The target is an EfeO-type cupredoxin-like domain-containing protein.

Target sequence: MLRFASGVLAVLAAGTVQAGETVVSIANYRYDRQTVVVKAGDTVEWRNDEKRTSHDITFMEGGAASERLMPGDAFRRTFAAPGRYPYVCEAHKERPEMKGEVVVEP

Starting antibody Fv, with each chain numbered sequentially: VH: QVQLVQSGAEVKKPGASVKVSCKASGYTSADDASSWVRQAPGQGLEWMGWIEASRGATSYNQKLQGRVTMTTDTSTSTAYMELRSLRSDDTAVYYCARDTEENLGSLDYWGQGTLVTVSS VL: DIVMTQSPDSLAVSLGERATINCKSSQSLLYKLKGKYLLTWYQQKPGQPPKLLIYWASNRASGVPDRFSGSGSGTDFTLTISSLQAEDVAVYYCQSYYDDAYTFGQGTKLEIK

Every structure and effect on binding here is computed, and none is measured.

## Heavy L104

The first mutant carries L to G at heavy position 104, and predicted binding worsens greatly. In the starting design, which remains the incumbent, this CDR-H3 leucine rests against target R52 and P71. Glycine has no side chain to fill that space, a likely cause, although the mutant cannot be placed reliably on the target.

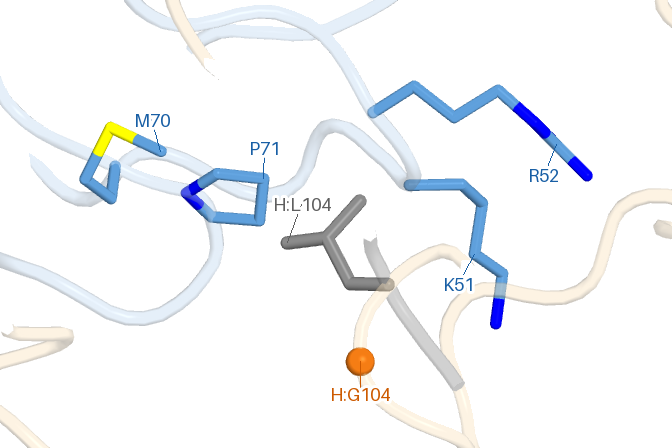
L to G at heavy position 104, with the old side chain gray, the new residue orange and target K51, R52, M70 and P71 blue. The close-ups each come from a single predicted structure, whose polar contacts are dashed; some don't hold up in repeat predictions, and the text doesn't count them.

## Heavy D99 and light D100

With D to S at both heavy position 99 and light position 100, the modelled interaction suffers. Heavy D99 forms a salt bridge with target R52, while light D100 lies against target T53 and hydrogen-bonds to the backbone and side chain of S54. Serine lacks aspartate's charge and reach, but the new pose is uncertain and neither replacement can be singled out.

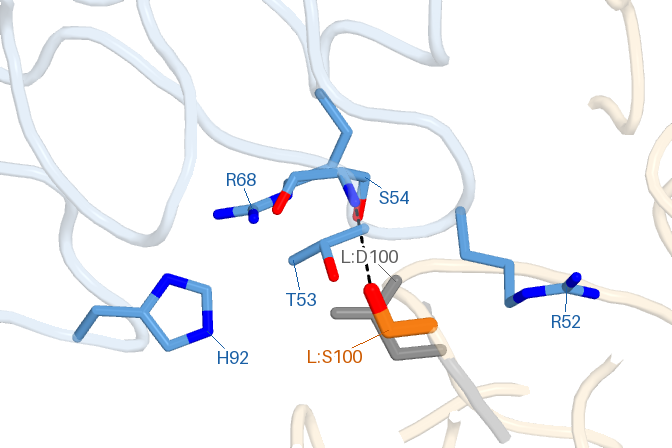
D to S at light position 100, near target T53, S54 and R68.

## Heavy L104 and light D100

Consider L to D at heavy position 104 with D to N at light position 100, a pair predicted to weaken binding sharply. No dependable pose emerges. One replacement puts a charge where leucine meets target R52 and P71, and the other removes a charge beside target S54, so either could contribute.

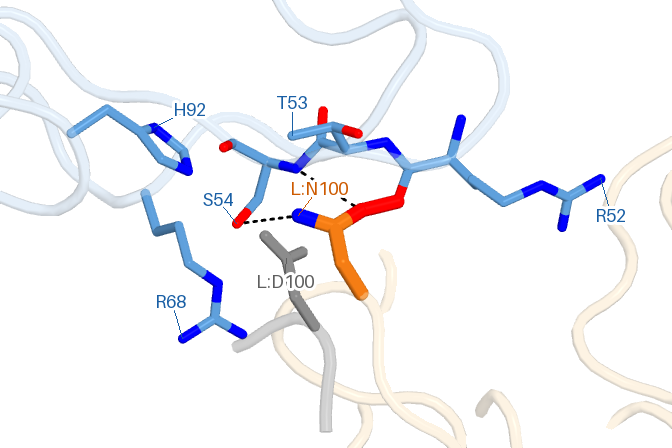
D to N at light position 100, near target T53, S54 and R68.

## Light Y31 and Y97

Here the replacements are Y to T at light position 31 and Y to D at light position 97: computed binding falls steeply. Both tyrosines lean on target M70, with light Y31 hydrogen-bonding to the target backbone at P71 and light Y97 at R52. The shorter side chains probably cannot cover the methionine, though the mutant's arrangement is unresolved.

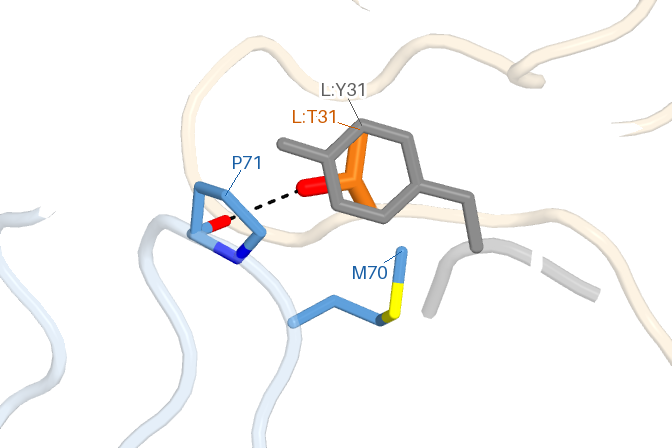
Y to T at light position 31, beside target M70 and P71.

## Heavy L104

The predicted interaction suffers badly with L to E at heavy position 104, and no trustworthy pose results. An acid might seem a natural partner for target R52, but that arginine already pairs with heavy D99. The site appears to need leucine's nonpolar bulk against target R52 and P71, which neither glutamate nor glycine supplies.

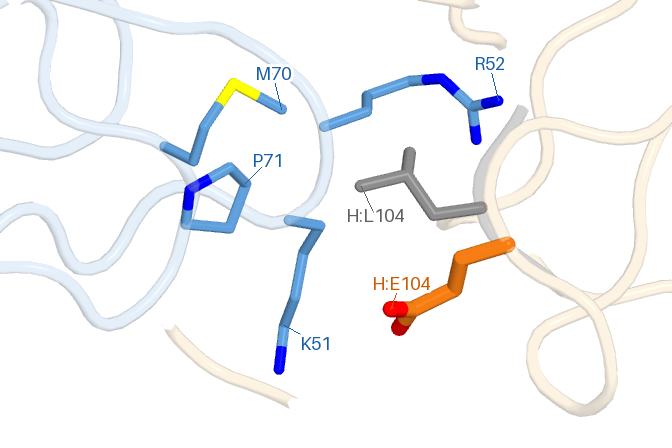
L to E at heavy position 104, overlaid on the incumbent's pose with target R52 and P71.

## Heavy R55 and light Y31

Take R to D at heavy position 55 with Y to F at light position 31, which leaves expected binding about the same. Heavy D55 gives up the hydrogen bond to target N28. Light F31 loses the contact with target M70 and, lacking a hydroxyl, only grazes P71. The salt bridge from light K32 to target E67 also goes. The contacts do not explain this tolerance, and the incumbent stays.

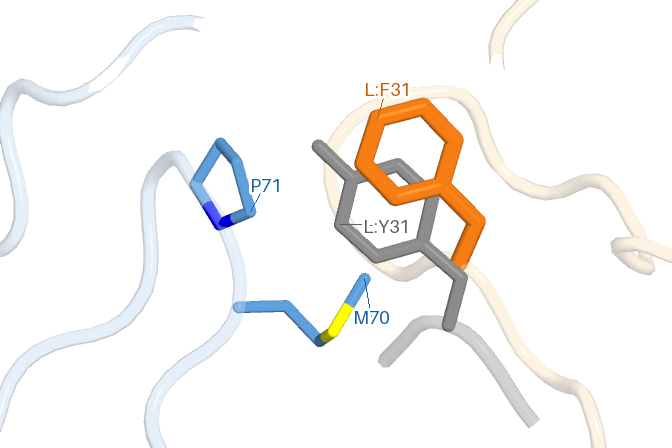
Y to F at light position 31, beside target M70 and P71.

## Heavy D31 and A57

This mutant combines D to E at heavy position 31 with A to L at heavy position 57, and predicted binding holds. Heavy E31 trades packing against target K51 for a faint touch on R52. Heavy L57 meets target Y29 as alanine does, so its extra bulk finds no new partner. Neither replacement is kept.

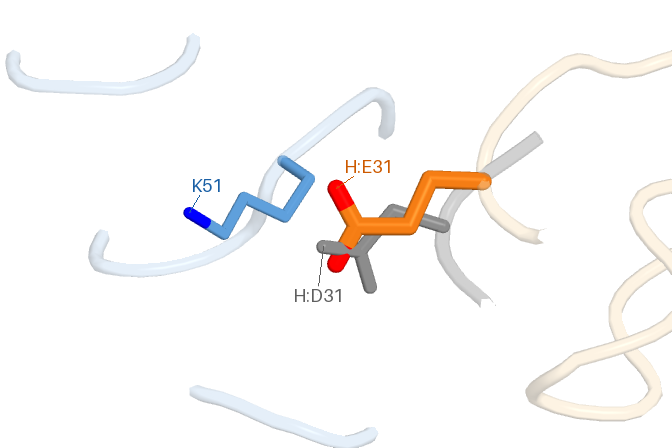
D to E at heavy position 31, beside target K51.

## Light D100

The computed interaction suffers severely from D to Y at light position 100. Aspartate's compact carboxylate fits beside target T53 and accepts hydrogen bonds from S54. A large ring plausibly crowds this loop and breaks those bonds, though the mutant's pose is too uncertain to confirm it.

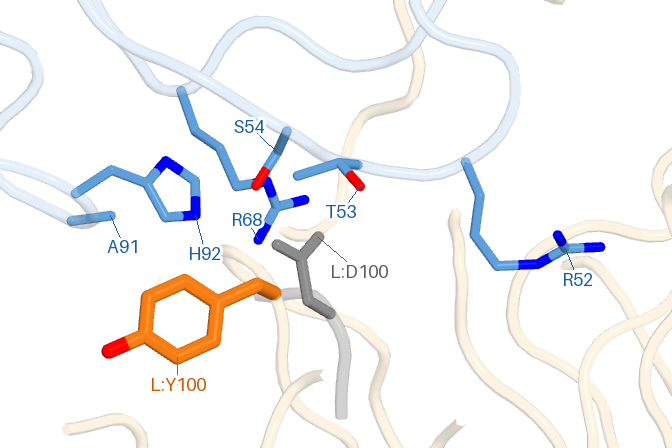
D to Y at light position 100, among target T53, S54, R68 and H92.

## Light Y97 and D100

Consider Y to L at light position 97 with D to P at light position 100, which together worsen predicted binding. Light L97 loses the hydrogen bond to the backbone of target R52 and scarcely reaches M70. Light P100 sits against target A91, leaving T53 and S54. Heavy L104 also parts from target R52, and light D99 loses its salt bridge to target R68, suggesting that the disturbance spreads.

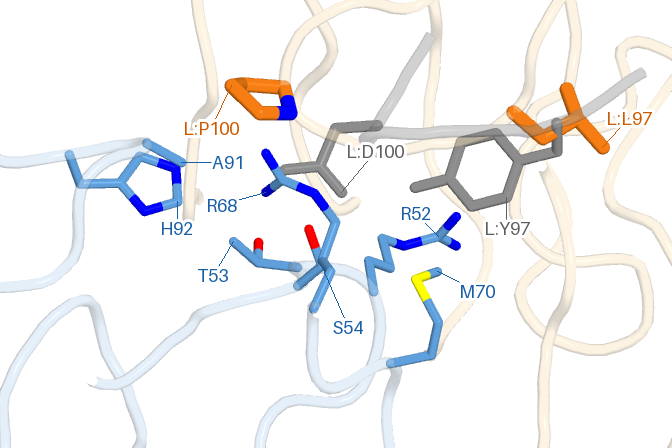
Y to L at light position 97 and D to P at light position 100, with target R52, S54, M70 and A91.

## Light D100

The replacement here is D to R at light position 100, and modelled binding is far weaker. The complex has no reliable pose. Arginine is long, positive and a hydrogen-bond donor, so it probably cannot take over aspartate's bonds to target S54, and nearby target R68 may repel it.

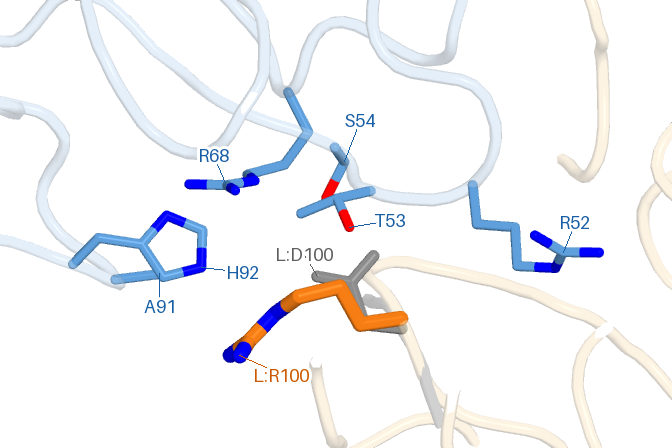
D to R at light position 100, among target R52, S54, R68 and H92.

## Heavy D31

The predicted interaction is essentially unaffected by D to N at heavy position 31. Asparagine keeps the packing against target K51, and its backbone hydrogen-bonds to target R52. The negative charge therefore seems dispensable despite the neighbouring lysine. The incumbent stands.

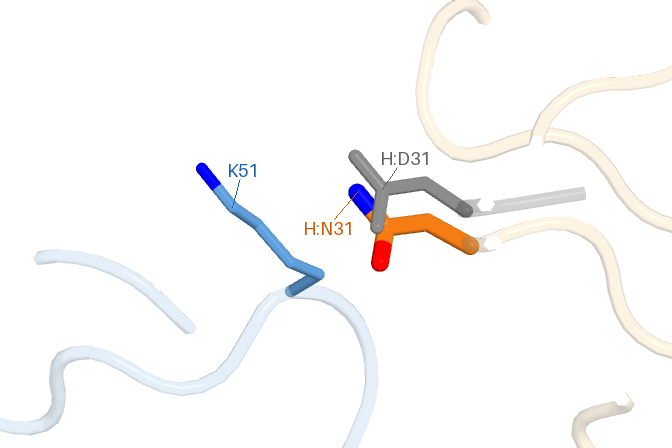
D to N at heavy position 31, beside target K51.

## Light L33

Take L to S at light position 33, which is predicted to improve binding. Leucine in this CDR-L1 position merely rests on target G72. Serine keeps that contact, hydrogen-bonds to the backbone of target P71, and bonds to target D73 through both backbone and side chain. A small hydroxyl-bearing residue apparently suits this polar stretch, and the mutant becomes the incumbent.

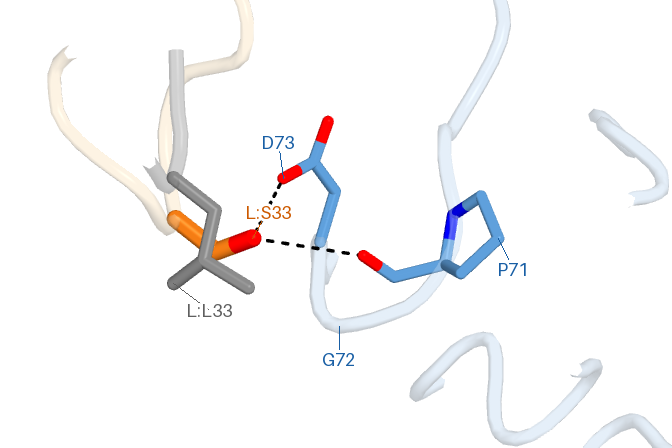
L to S at light position 33, beside target P71, G72 and D73.

## Heavy R55 and A57

Next come R to E at heavy position 55 and A to S at heavy position 57: computed binding holds. In the current incumbent, heavy R55 hydrogen-bonds to target N28, lies against Y29 and forms a salt bridge with target E50. Heavy E55 only brushes N28, and heavy S57 loosens alanine's contact with Y29. Light Y98 gains packing against target R68, while losses include the salt bridge from heavy E101 to target K51. These contacts do not explain the even result, and neither replacement is kept.

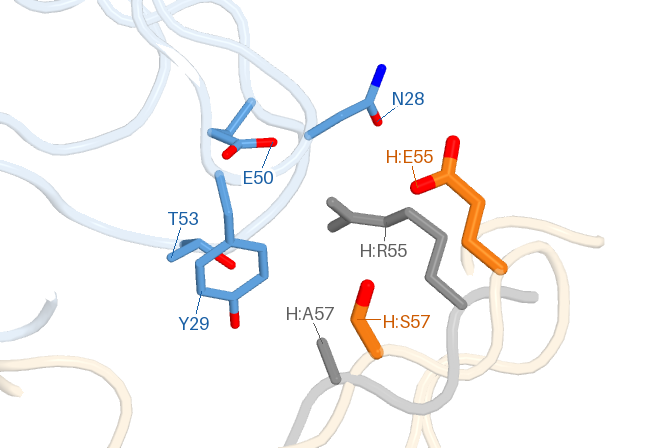
R to E at heavy position 55 and A to S at heavy position 57, with target N28, Y29 and E50.

## Light D99

The modelled interaction benefits from D to Q at light position 99. Glutamine gives up the salt bridge to target R68 but still lies against it, and light D100 takes over the pairing. Removing one of the adjacent acids may let the arginine settle on the aspartate already held by target S54. Light Q99 joins light S33 in the incumbent.

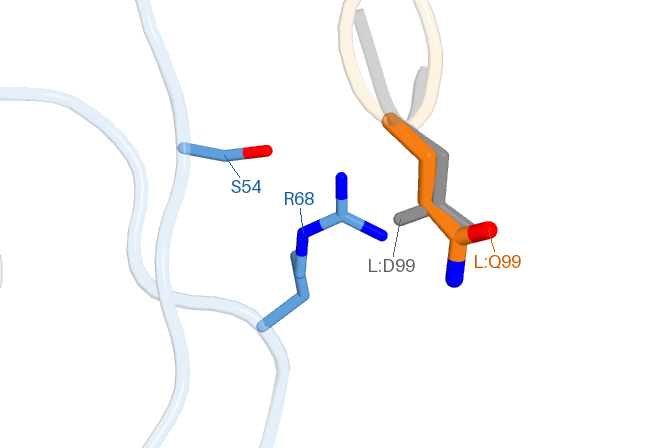
D to Q at light position 99, beside target S54 and R68.

## Heavy T58 and T100

Consider T to F at heavy position 58 with T to N at heavy position 100, a pair that improves expected binding. Heavy T58 has no lasting target contact, whereas the larger F58 just reaches target Y29 and R95. Heavy N100 skims target R52, as threonine does. The backbone of heavy G56 gains a hydrogen bond to target R95 and heavy R55 meets target K51, while heavy D31 loses its backbone bond to target R52. A shift in CDR-H2 may be responsible, but neither replacement is isolated. Both are carried forward.

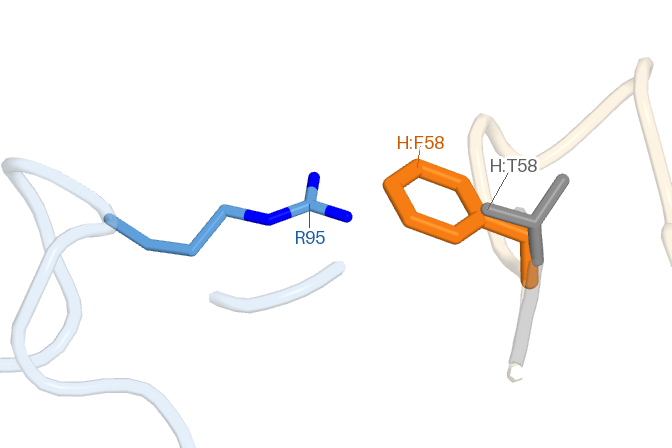
T to F at heavy position 58, beside target R95.

## Heavy E52 and L104

This mutant pairs E to Q at heavy position 52 with L to Q at heavy position 104, and predicted binding worsens. Heavy Q52 makes fuller contact with target R52 than glutamate does. Heavy Q104 exchanges packing against target R52 and P71 for a hydrogen bond to the R52 backbone, while light Y97 loses its own bond there. Lost nonpolar packing would fit the other replacements of heavy L104, though heavy Q52 may contribute.

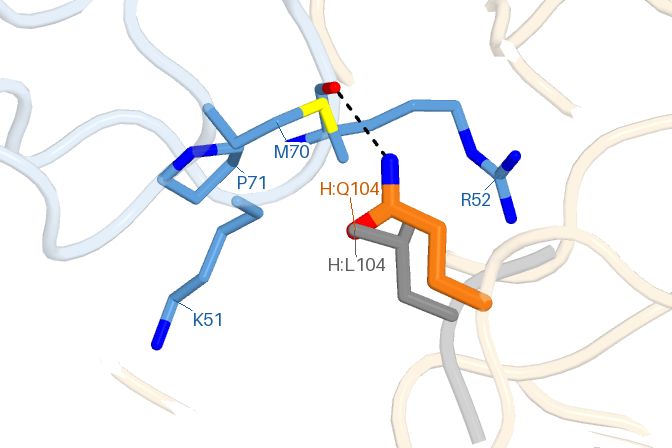
L to Q at heavy position 104, near target R52, M70 and P71.

## Heavy N100

The computed interaction is little changed by N to W at heavy position 100. Asparagine hardly reaches target R52, and tryptophan finds no steady partner, suggesting a peripheral position. Target R52 gains a salt bridge with heavy E52 and a hydrogen bond with the backbone of heavy D31, without evident benefit. The incumbent stays.

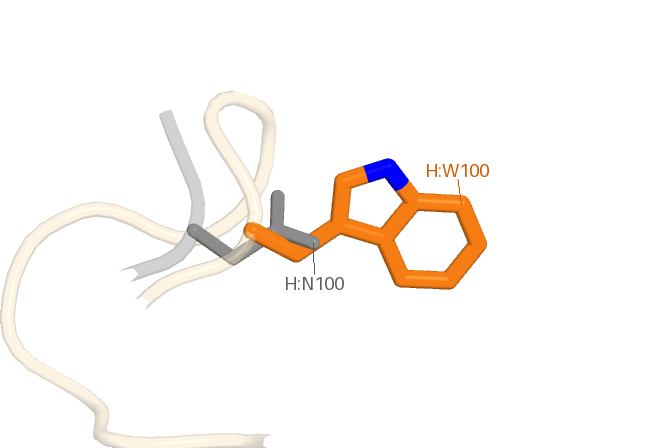
N to W at heavy position 100, with no target residue close enough to draw.

## What the predictions favor

The best design carries light S33, light Q99, heavy F58 and heavy N100. It is predicted to bind far better than the start, with a confidently modelled interface.

Final sequence: VH: QVQLVQSGAEVKKPGASVKVSCKASGYTSADDASSWVRQAPGQGLEWMGWIEASRGAFSYNQKLQGRVTMTTDTSTSTAYMELRSLRSDDTAVYYCARDNEENLGSLDYWGQGTLVTVSS VL: DIVMTQSPDSLAVSLGERATINCKSSQSLLYKSKGKYLLTWYQQKPGQPPKLLIYWASNRASGVPDRFSGSGSGTDFTLTISSLQAEDVAVYYCQSYYQDAYTFGQGTKLEIK

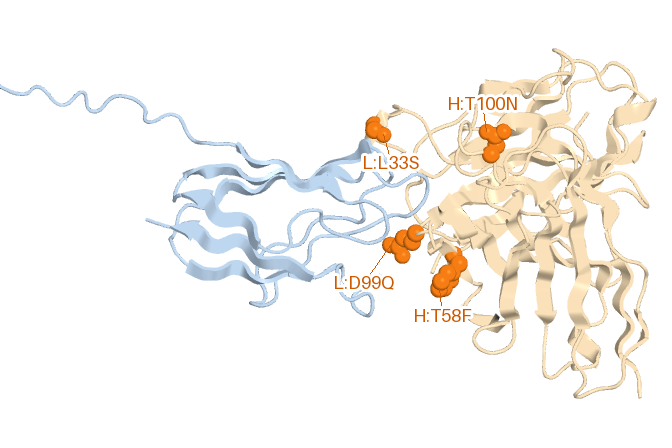
The final complex, with the target pale blue, the binder pale orange and side chains that differ from the start as orange spheres.

The predictions favor surrounding target R52 with an acid at heavy 99 and nonpolar packing from heavy A33, W50 and L104. Light Y31 and Y97 cover target M70, although phenylalanine is tolerated at light 31. Support for these tyrosines and heavy D99 comes only from paired replacements, and heavy A33 and W50 are untested.

They also favor aspartate at light 100 for target S54 and R68, neutral glutamine beside it at light 99, and a small hydrogen-bonding serine at light 33 for target P71 and D73. Heavy F58 and N100 help as a pair, while heavy 31, 55 and 57 tolerate the changes tried. The replacements to avoid are glycine or polar side chains at heavy 104, departures from aspartate at light 100, especially bulky ones, and removal of both aromatic rings from around target M70.